Biochemist: The target is synaptotagmin, a calcium sensor in membrane fusion, and the binder is an antibody Fv with a heavy chain, HC, and a light chain, LC.

Target sequence: MVVMVEMQVILEVEVQEKLGDICFSLRYVPTAGKLTVVILEAKNLKKMDVGGLSDPYVKIHLMQNGKRLKKKKTTIKKNTLNPYYNESFSFEVPFEQIQKVQVVVTVLDYDKIGKNDAIGKVFVGYNSTGAELRHWSDMLANPRRPIAQWHTLQVEEEVDAMLAVKK

Starting antibody: VH: QVQLVESGGNVVQPGRSLRLSCTASGFTMKKYDLHWVRQAPDKGLEWVAIIAADDDDKFYADSVKGRFTISRDNSKDTLYLQMNSLRAEDTAVYYCAKEPDFNTKKLGQDVWGQGTTVTVSS VL: DIQMTQSPSTLSASVGDRVTITCRASQSVVNVLAWYQQKPGKAPKLLIYKANNLASGVPSRFSGSGSGTEFTLTISGLQPDDFATYYCQQEFFEWTFGQGTKVEIK

Predicted structure:
Amino acid sequence: MVVMVEMQVILEVEVQEKLGDICFSLRYVPTAGKLTVVILEAKNLKKMDVGGLSDPYVKIHLMQNGKRLKKKKTTIKKNTLNPYYNESFSFEVPFEQIQKVQVVVTVLDYDKIGKNDAIGKVFVGYNSTGAELRHWSDMLANPRRPIAQWHTLQVEEEVDAMLAVKK
Amino acid sequence: QVQLVESGGNVVQPGRSLRLSCTASGFTMKKYDLHWVRQAPDKGLEWVAIIAADDDDKFYADSVKGRFTISRDNSKDTLYLQMNSLRAEDTAVYYCAKEPDFNTKKLGQDVWGQGTTVTVSS
Amino acid sequence: DIQMTQSPSTLSASVGDRVTITCRASQSVVNVLAWYQQKPGKAPKLLIYKANNLASGVPSRFSGSGSGTEFTLTISGLQPDDFATYYCQQEFFEWTFGQGTKVEIK
């Protein structure tokens, strides 16, 4: 059988700054009210400045109703654009609240002197869309099971604008 | 074939203890969430307990908390239910059941044993 | 606690009929709901998981729908083998069963 595989022509691709990708797993145990995020790794992180590589670390914020409830962070990995973490963080989220929260994941470049600049950001949970919503939905539909997924990092200002949207 | 077989059901007096066993064959018990479910005579199904595959987390129905303990011995592919302080309302057929492979997104209790009968008579 | 309420409790039907059973949860269970068939003296058999996914070996005349708090099981073209008791079960929080629906021959 001859199968003609048409090359998918994507002519209207909006050129977006490539900030890198991050892989994390989500696990929710409703009966325990335990949400676990494992920051696995990131890849192809954008260099923030001319010269050297980044010293990336990841911040995780649990958010509800525009308020930051909890903050966690990984260790710092030095001089890499492809950090490996495998670091686990747990949050108490009762099952009545799990559909109202957001998990905001920010990759930052550590700077001892100045402000740490965000390389990129993504969020899952309430009001997420696309791949981020699919990950959250998979977590909810597969209770007690860790679900890992890659996410494309987005510009911090754009993600913050989406997080600022009120009812 | 994948199979679960319960044993240890008996007639006991209120306040006594009993241990049920459930032996698995055709699969490695460690990789699956496992349940006990009971059914009183002429009544519906009542979930009793779960032991989770990955971390052996255990959860119990309110009606049995503090009295029943679920456990497993993965070297023998055997699930247990230790039932203490038995009451007349614990009289039921007790089933063990497993969930699908942890590596899939399938759920539900897809394999059940045939049950073992516990009678608690005053 | 999440309570599950099935309706009807008993249903009389003839071979060939379309049968619908409803299950309501007191709180959202997302789509984490299963349906089971049980015949007298036998263990339950999984029919549907995650609201609308047929378990292996289940005939296509069985279908499920719903999300959140309301779910249905439909049997299209009832067969003699389908006279049984049917249970819904939410598996999101504490694995609660409905009280059951007995499907009897008319």

What is the site like?

Structural biologist: Numbering each chain sequentially, the target offers a basic loop from Asn142 to Pro146, with Asp138, Leu140 and Ala141 just before it. Nearby lie its Arg27 to Lys34 stretch and Phe95. Every structure and binding effect here is a computed estimate, plausible but never measured.

Biochemist: What happens in the first trial, HC Lys106Asp/LC Glu94Asp?

Structural biologist: Predicted affinity holds steady. HC 106, in CDR-H3, keeps its backbone hydrogen bond to target Arg145, which may explain why reversing its charge is tolerated. LC 94, in CDR-L3, still grazes target Thr31. The starting design remains the current lead.

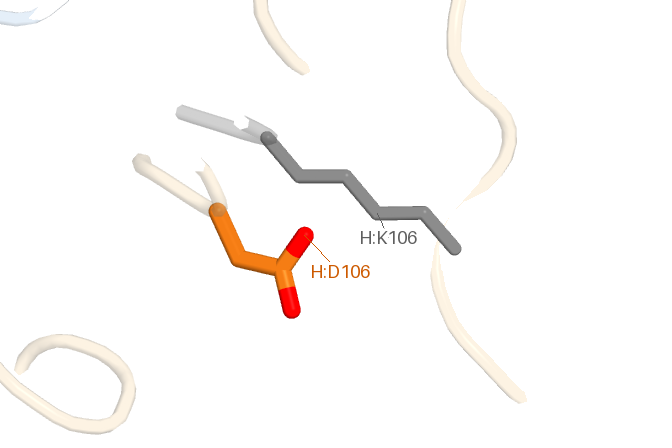
HC Lys106Asp, with no target residue near enough to draw; close-ups show old side chains gray, new ones orange and target residues blue. Throughout, dashed lines are the polar contacts of just the one model drawn; the text follows the consensus of the predictions, so the two can differ.

Biochemist: And LC Ser28Ala/Phe93Tyr?

Structural biologist: These leave predicted affinity about level. In CDR-L3, tyrosine rests against target Pro30, Thr31 and Phe95 just as phenylalanine does. LC 28, in CDR-L1, only brushes target Gln99 either way.

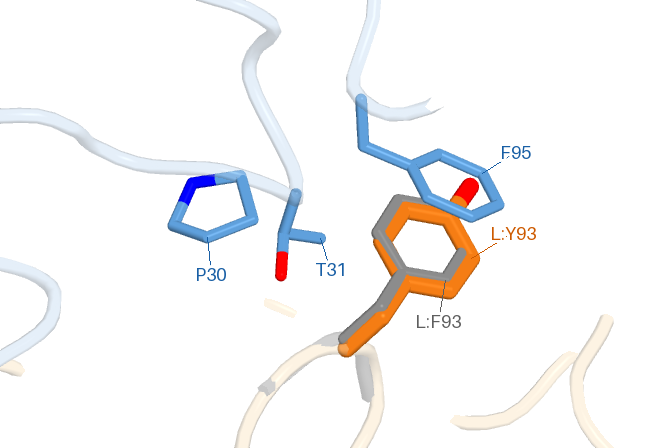
LC Phe93Tyr with target Pro30, Thr31 and Phe95.

Biochemist: What about HC Phe102Glu/LC Lys50Arg?

Structural biologist: Predicted affinity falls sharply. In the lead, HC Phe102 of CDR-H3 lies against target Arg145 and Pro146, while LC Lys50 of CDR-L2 touches target Ala141 and hydrogen-bonds to Asn142. The variant has no reliable modelled placement, so either change could be responsible.

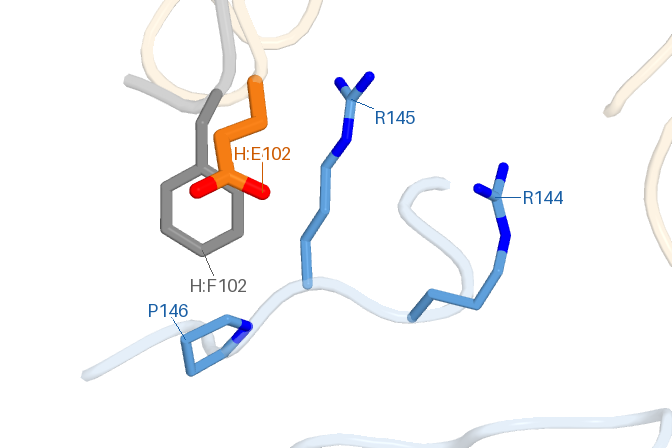
HC Phe102Glu with target Arg144, Arg145 and Pro146.

Biochemist: How does LC Asn31Val/Phe92Val do?

Structural biologist: It is expected to make little difference. In CDR-L3, valine keeps the phenylalanine's contacts with target Pro30 and Phe95 but no longer reaches Leu140. LC Trp95 picks up target Thr31, perhaps compensating. LC 31 stays at the fringe of target Ala141.

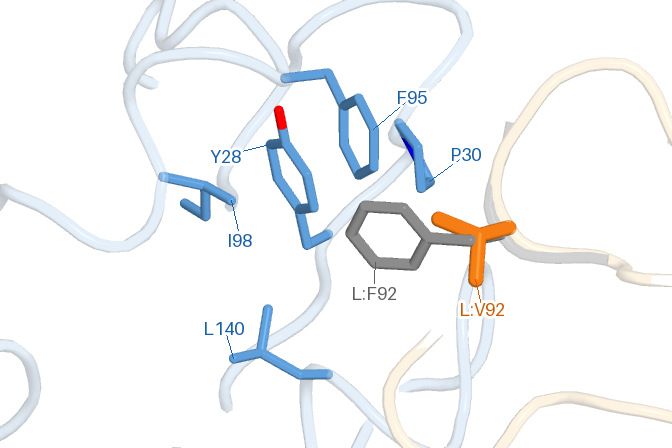
LC Phe92Val with target Tyr28, Pro30, Phe95, Ile98 and Leu140.

Biochemist: Next, HC Lys105Gly/LC Glu94Phe?

Structural biologist: That is expected to hurt. HC Lys105, in CDR-H3, forms a salt bridge with target Asp138 and leans on Asn142; glycine loses the bridge and scarcely meets Asn142. The backbone bond from HC Thr104 to target Arg145 goes too. LC Phe94 and Trp95 settle on target Thr31, but LC Phe93 leaves it and LC Phe92 leaves target Pro30. The missing charge pair is a plausible cause, though not an isolated one.

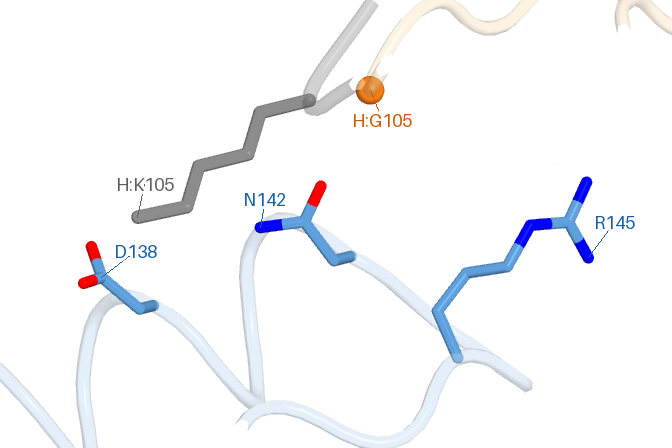
HC Lys105Gly with target Asp138, Asn142 and Arg145.

Biochemist: What of HC Lys105Asp/LC Phe93Met?

Structural biologist: Predicted affinity falls steeply, and the complex cannot be modelled with confidence. Aspartate would face target Asp138 with a like charge, and methionine removes the ring lying on target Pro30, Thr31 and Phe95. Both could contribute.

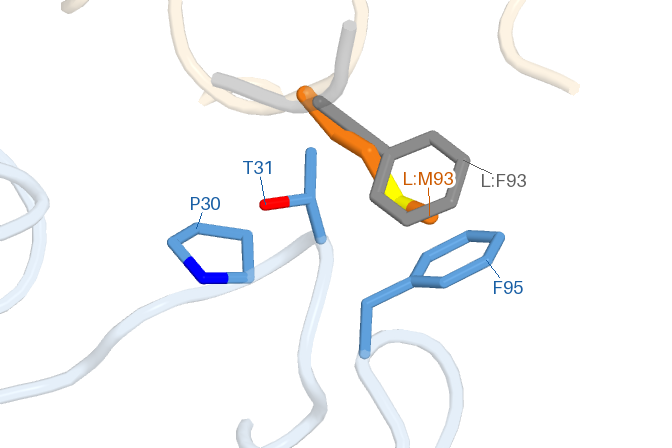
LC Phe93Met with target Pro30, Thr31 and Phe95.

Biochemist: And HC Phe102Asp/LC Phe92Asp?

Structural biologist: The pair is expected to hurt badly, and no dependable binding mode emerges. LC 92 would bring a carboxylate to the nonpolar target Pro30, Phe95 and Leu140, where shedding water is probably costly. HC 102 again trades its ring for an acid, and again the trial fails despite the nearby target arginines.

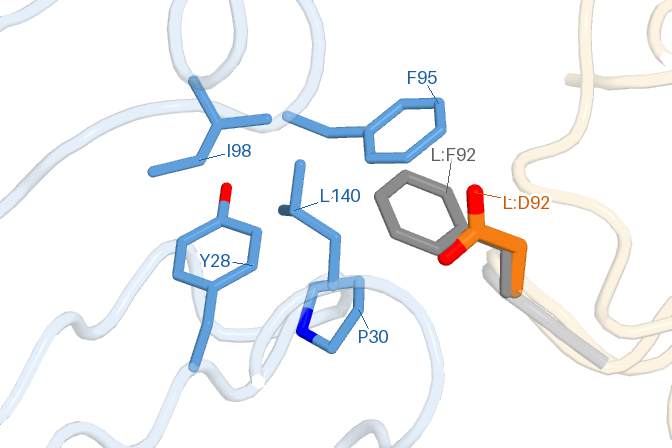
LC Phe92Asp with target Tyr28, Pro30, Phe95, Ile98 and Leu140.

Biochemist: What comes of HC Pro100Leu/LC Phe92Val?

Structural biologist: A large fall in predicted affinity. LC Val92 behaves as it did when tolerated earlier, so suspicion rests on HC 100. Both proline and leucine hardly touch target Arg145, yet neighbouring HC Glu99 loses its salt bridges to target Arg144 and Arg145, and HC Phe102 slips off target Pro146. A new hydrogen bond from LC Lys50 to the target Ala141 backbone does not make up for it. The proline probably holds CDR-H3 in shape.

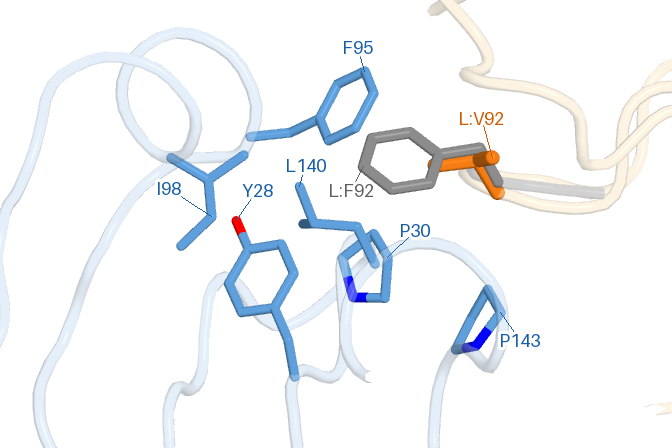
LC Phe92Val with target Tyr28, Pro30, Phe95, Ile98, Leu140 and Pro143.

Biochemist: How about HC Thr104Ile/LC Val32Asp?

Structural biologist: Predicted affinity falls a long way, leaving no trustworthy pose to inspect. In the lead, HC Thr104 makes a backbone bond to target Arg145, and LC Val32 of CDR-L1 sits against target Ala141 and Pro143. An acid seems ill suited to that nonpolar spot, though the bulkier isoleucine may also matter.

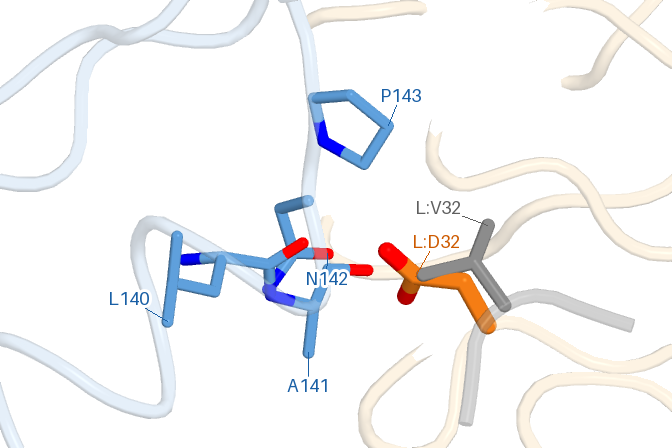
LC Val32Asp with target Leu140, Ala141, Asn142 and Pro143.

Biochemist: And HC Leu107Thr/LC Trp95Asn?

Structural biologist: These are expected to hurt greatly, and the antibody's position becomes uncertain. HC Leu107 of CDR-H3 normally covers target Pro143, and LC Trp95 of CDR-L3 lies against target Arg144. Smaller polar side chains presumably cover that loop less well.

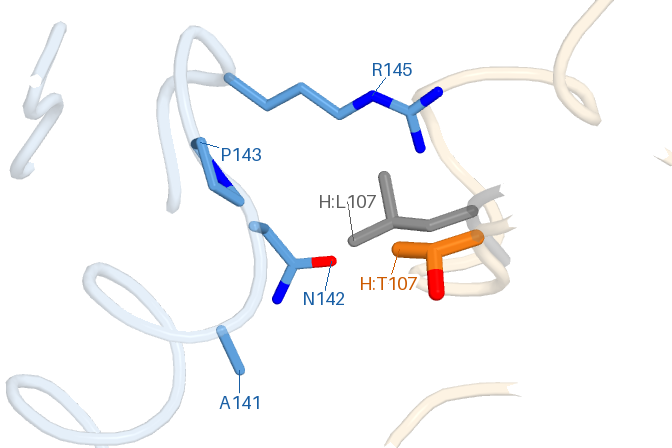
HC Leu107Thr with target Ala141, Asn142, Pro143 and Arg145.

Biochemist: What does HC Asp33Glu/LC Phe93Tyr give?

Structural biologist: Essentially unchanged predicted affinity. In CDR-H1, aspartate pairs with target Arg144, while the longer glutamate lies along it and also reaches Arg145. HC Glu99 loses its bridges to those arginines, so one acid seems to replace another. LC Tyr93 again preserves the ring's contacts, though LC Phe92 loses target Phe95.

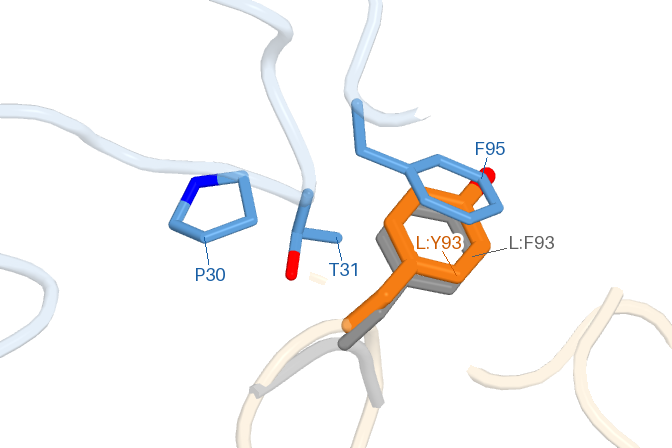
LC Phe93Tyr with target Pro30, Thr31 and Phe95.

Biochemist: Then HC Leu107Ile/LC Lys50Ser?

Structural biologist: Predicted affinity falls heavily, with no convincing arrangement of the complex. Isoleucine branches closer to the backbone and may fit target Pro143 poorly. Serine may be too short to bond to target Asn142 as lysine does. Their shares cannot be separated.

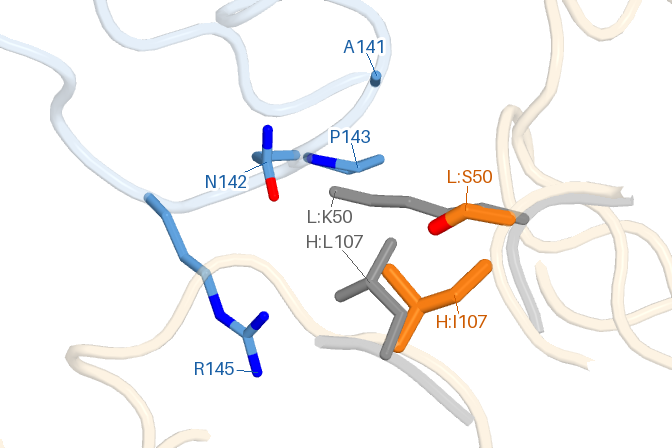
HC Leu107Ile/LC Lys50Ser with target Ala141, Asn142, Pro143 and Arg145.

Biochemist: What about HC Lys105Gln/Lys106Glu?

Structural biologist: Together they are expected to hurt severely. HC Gln105 touches target Asn142 and Ile147 but has no salt bridge to Asp138, while HC Glu106 keeps the backbone bond to target Arg145. HC Phe102 also loses target Pro146, and LC Phe92 loses target Pro30. An acid at HC 106 was tolerated before, so losing Lys105 is the likelier cause, although the overall charge shift may add to it.

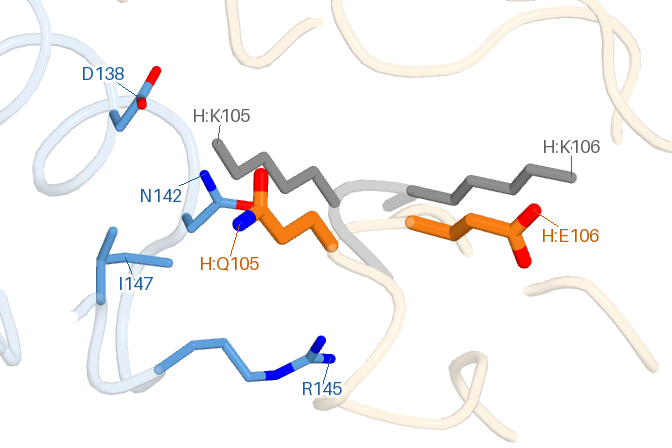
HC Lys105Gln/Lys106Glu with target Asp138, Asn142, Arg145 and Ile147.

Biochemist: How does HC Asp54Leu/LC Val30Ile do?

Structural biologist: Predicted affinity rises. In CDR-H2, HC 54 swaps its salt bridge with target Arg27 for nonpolar contact with the same residue, and neighbouring HC Asp55 gains a bridge to target Lys34. In CDR-L1, isoleucine meets target Leu140 as valine did. The rearranged CDR-H2 contacts may explain the gain, but neither change is tested alone. Both carry forward into the current lead.

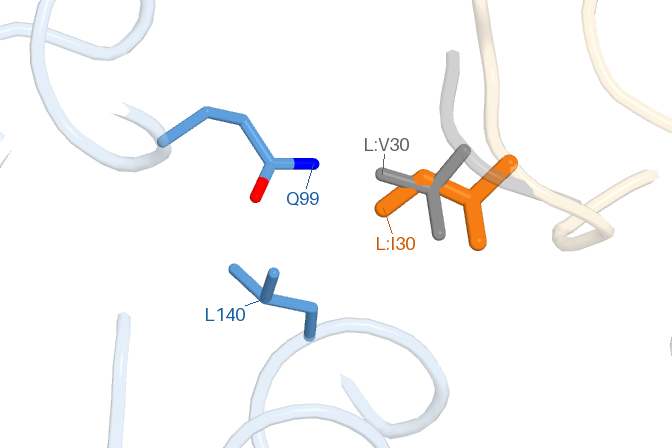
LC Val30Ile with target Gln99 and Leu140.

Biochemist: On that background, HC Phe102Ala/LC Phe92Trp?

Structural biologist: This is expected to help. LC Phe92 engages only target Pro30 in the lead, whereas tryptophan spans Tyr28, Pro30, Leu140 and Pro143, and LC Glu94 gains a backbone hydrogen bond to target Thr31. HC 102 goes from resting on target Arg145 to skimming Arg144, Arg145 and Pro146. The larger LC ring plausibly fills a hydrophobic patch, though alanine may contribute. The HC ring is dispensable here, so its loss alone may not explain the earlier results with acids. Both changes join the current lead.

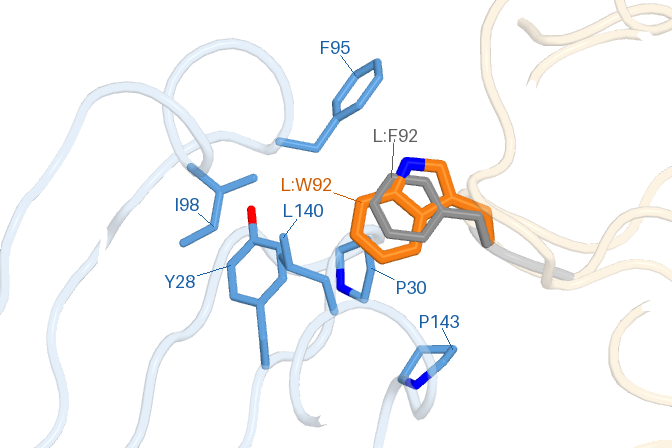
LC Phe92Trp with target Tyr28, Pro30, Phe95, Ile98, Leu140 and Pro143.

Biochemist: And HC Thr104Ser/Leu107Val?

Structural biologist: Predicted affinity falls. Serine keeps the backbone bond to target Arg145, but valine loses the leucine's contact with target Pro143 and only just reaches Arg145. The bridge from HC Asp55 to target Lys34 also disappears. Every replacement at HC 107 branches near the backbone and accompanies a fall, suggesting that leucine's shape matters.

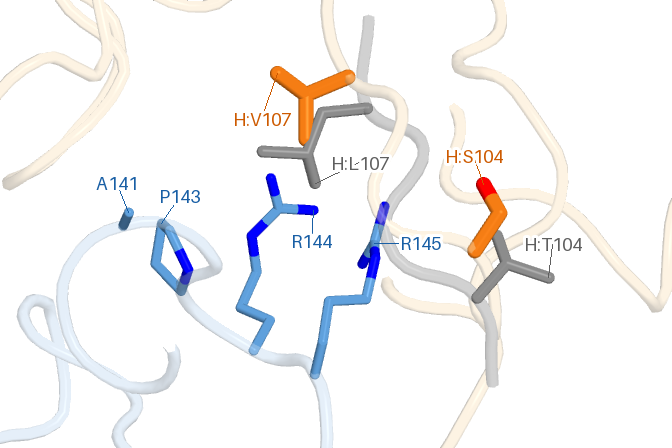
HC Thr104Ser/Leu107Val with target Ala141, Pro143, Arg144 and Arg145.

Biochemist: What happens with HC Leu54Trp/LC Glu91Gly?

Structural biologist: Predicted affinity barely moves. HC Leu54 lies against target Arg27 and Pro146, whereas tryptophan finds no stable contact. LC 91, in CDR-L3, goes from brushing target Pro143 and Arg144 to brushing only Pro143. LC Glu94 gains side contact with target Thr31, but the HC Asp55 bridge to target Lys34 and the HC Lys106 bond to target Arg145 are lost. The contacts don't explain the even result, and the lead stands.

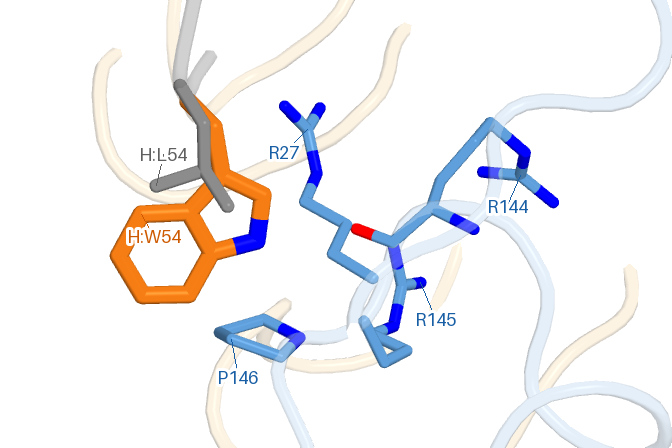
HC Leu54Trp with target Arg27, Arg144, Arg145 and Pro146.

Biochemist: Which design is best overall?

Structural biologist: The one carrying HC Asp54Leu/Phe102Ala and LC Val30Ile/Phe92Trp. Its predicted affinity is far above the start's, and its interface is confidently modelled.

Final antibody: VH: QVQLVESGGNVVQPGRSLRLSCTASGFTMKKYDLHWVRQAPDKGLEWVAIIAALDDDKFYADSVKGRFTISRDNSKDTLYLQMNSLRAEDTAVYYCAKEPDANTKKLGQDVWGQGTTVTVSS VL: DIQMTQSPSTLSASVGDRVTITCRASQSVINVLAWYQQKPGKAPKLLIYKANNLASGVPSRFSGSGSGTEFTLTISGLQPDDFATYYCQQEWFEWTFGQGTKVEIK

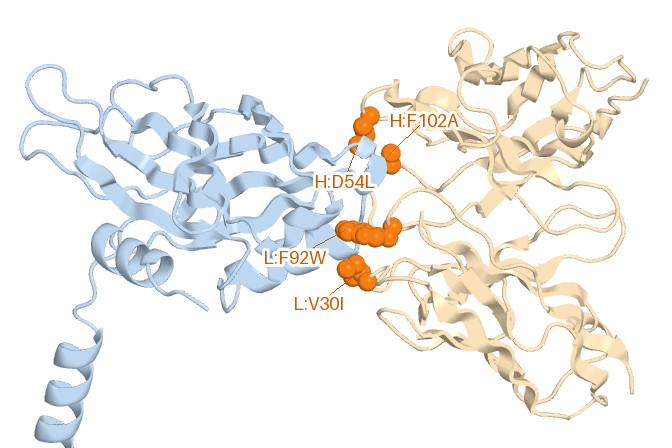
The whole final complex, with the target pale blue, the antibody pale orange and side chains that differ from the start as orange spheres.

Biochemist: So what does this target want from a binder?

Structural biologist: The predictions favor gripping its basic loop with both charge and shape. Acids at HC 33 and 99 face target Arg144 and Arg145, HC Lys105 pairs with target Asp138, and the backbone at HC 104 and 106 bonds to target Arg145. HC Leu107 and LC Val32 and Trp95 cover the loop, LC Lys50 bonds to target Asn142, and HC Pro100 probably sets the geometry.

Beside the loop, they favor hydrophobic contact: tryptophan at LC 92, phenylalanine or tyrosine at LC 93, and the untested HC Phe59 over target Val29, Thr31 and Ala32. HC Leu54 with Asp55 suits target Arg27 and Lys34, and alanine suffices at HC 102.

Since the changes come in pairs, the warnings are inferences. The predictions argue against acids at LC 32, LC 92 or HC 102, against shrinking LC Trp95, and against replacing HC Pro100, Lys105, Leu107 or LC Lys50.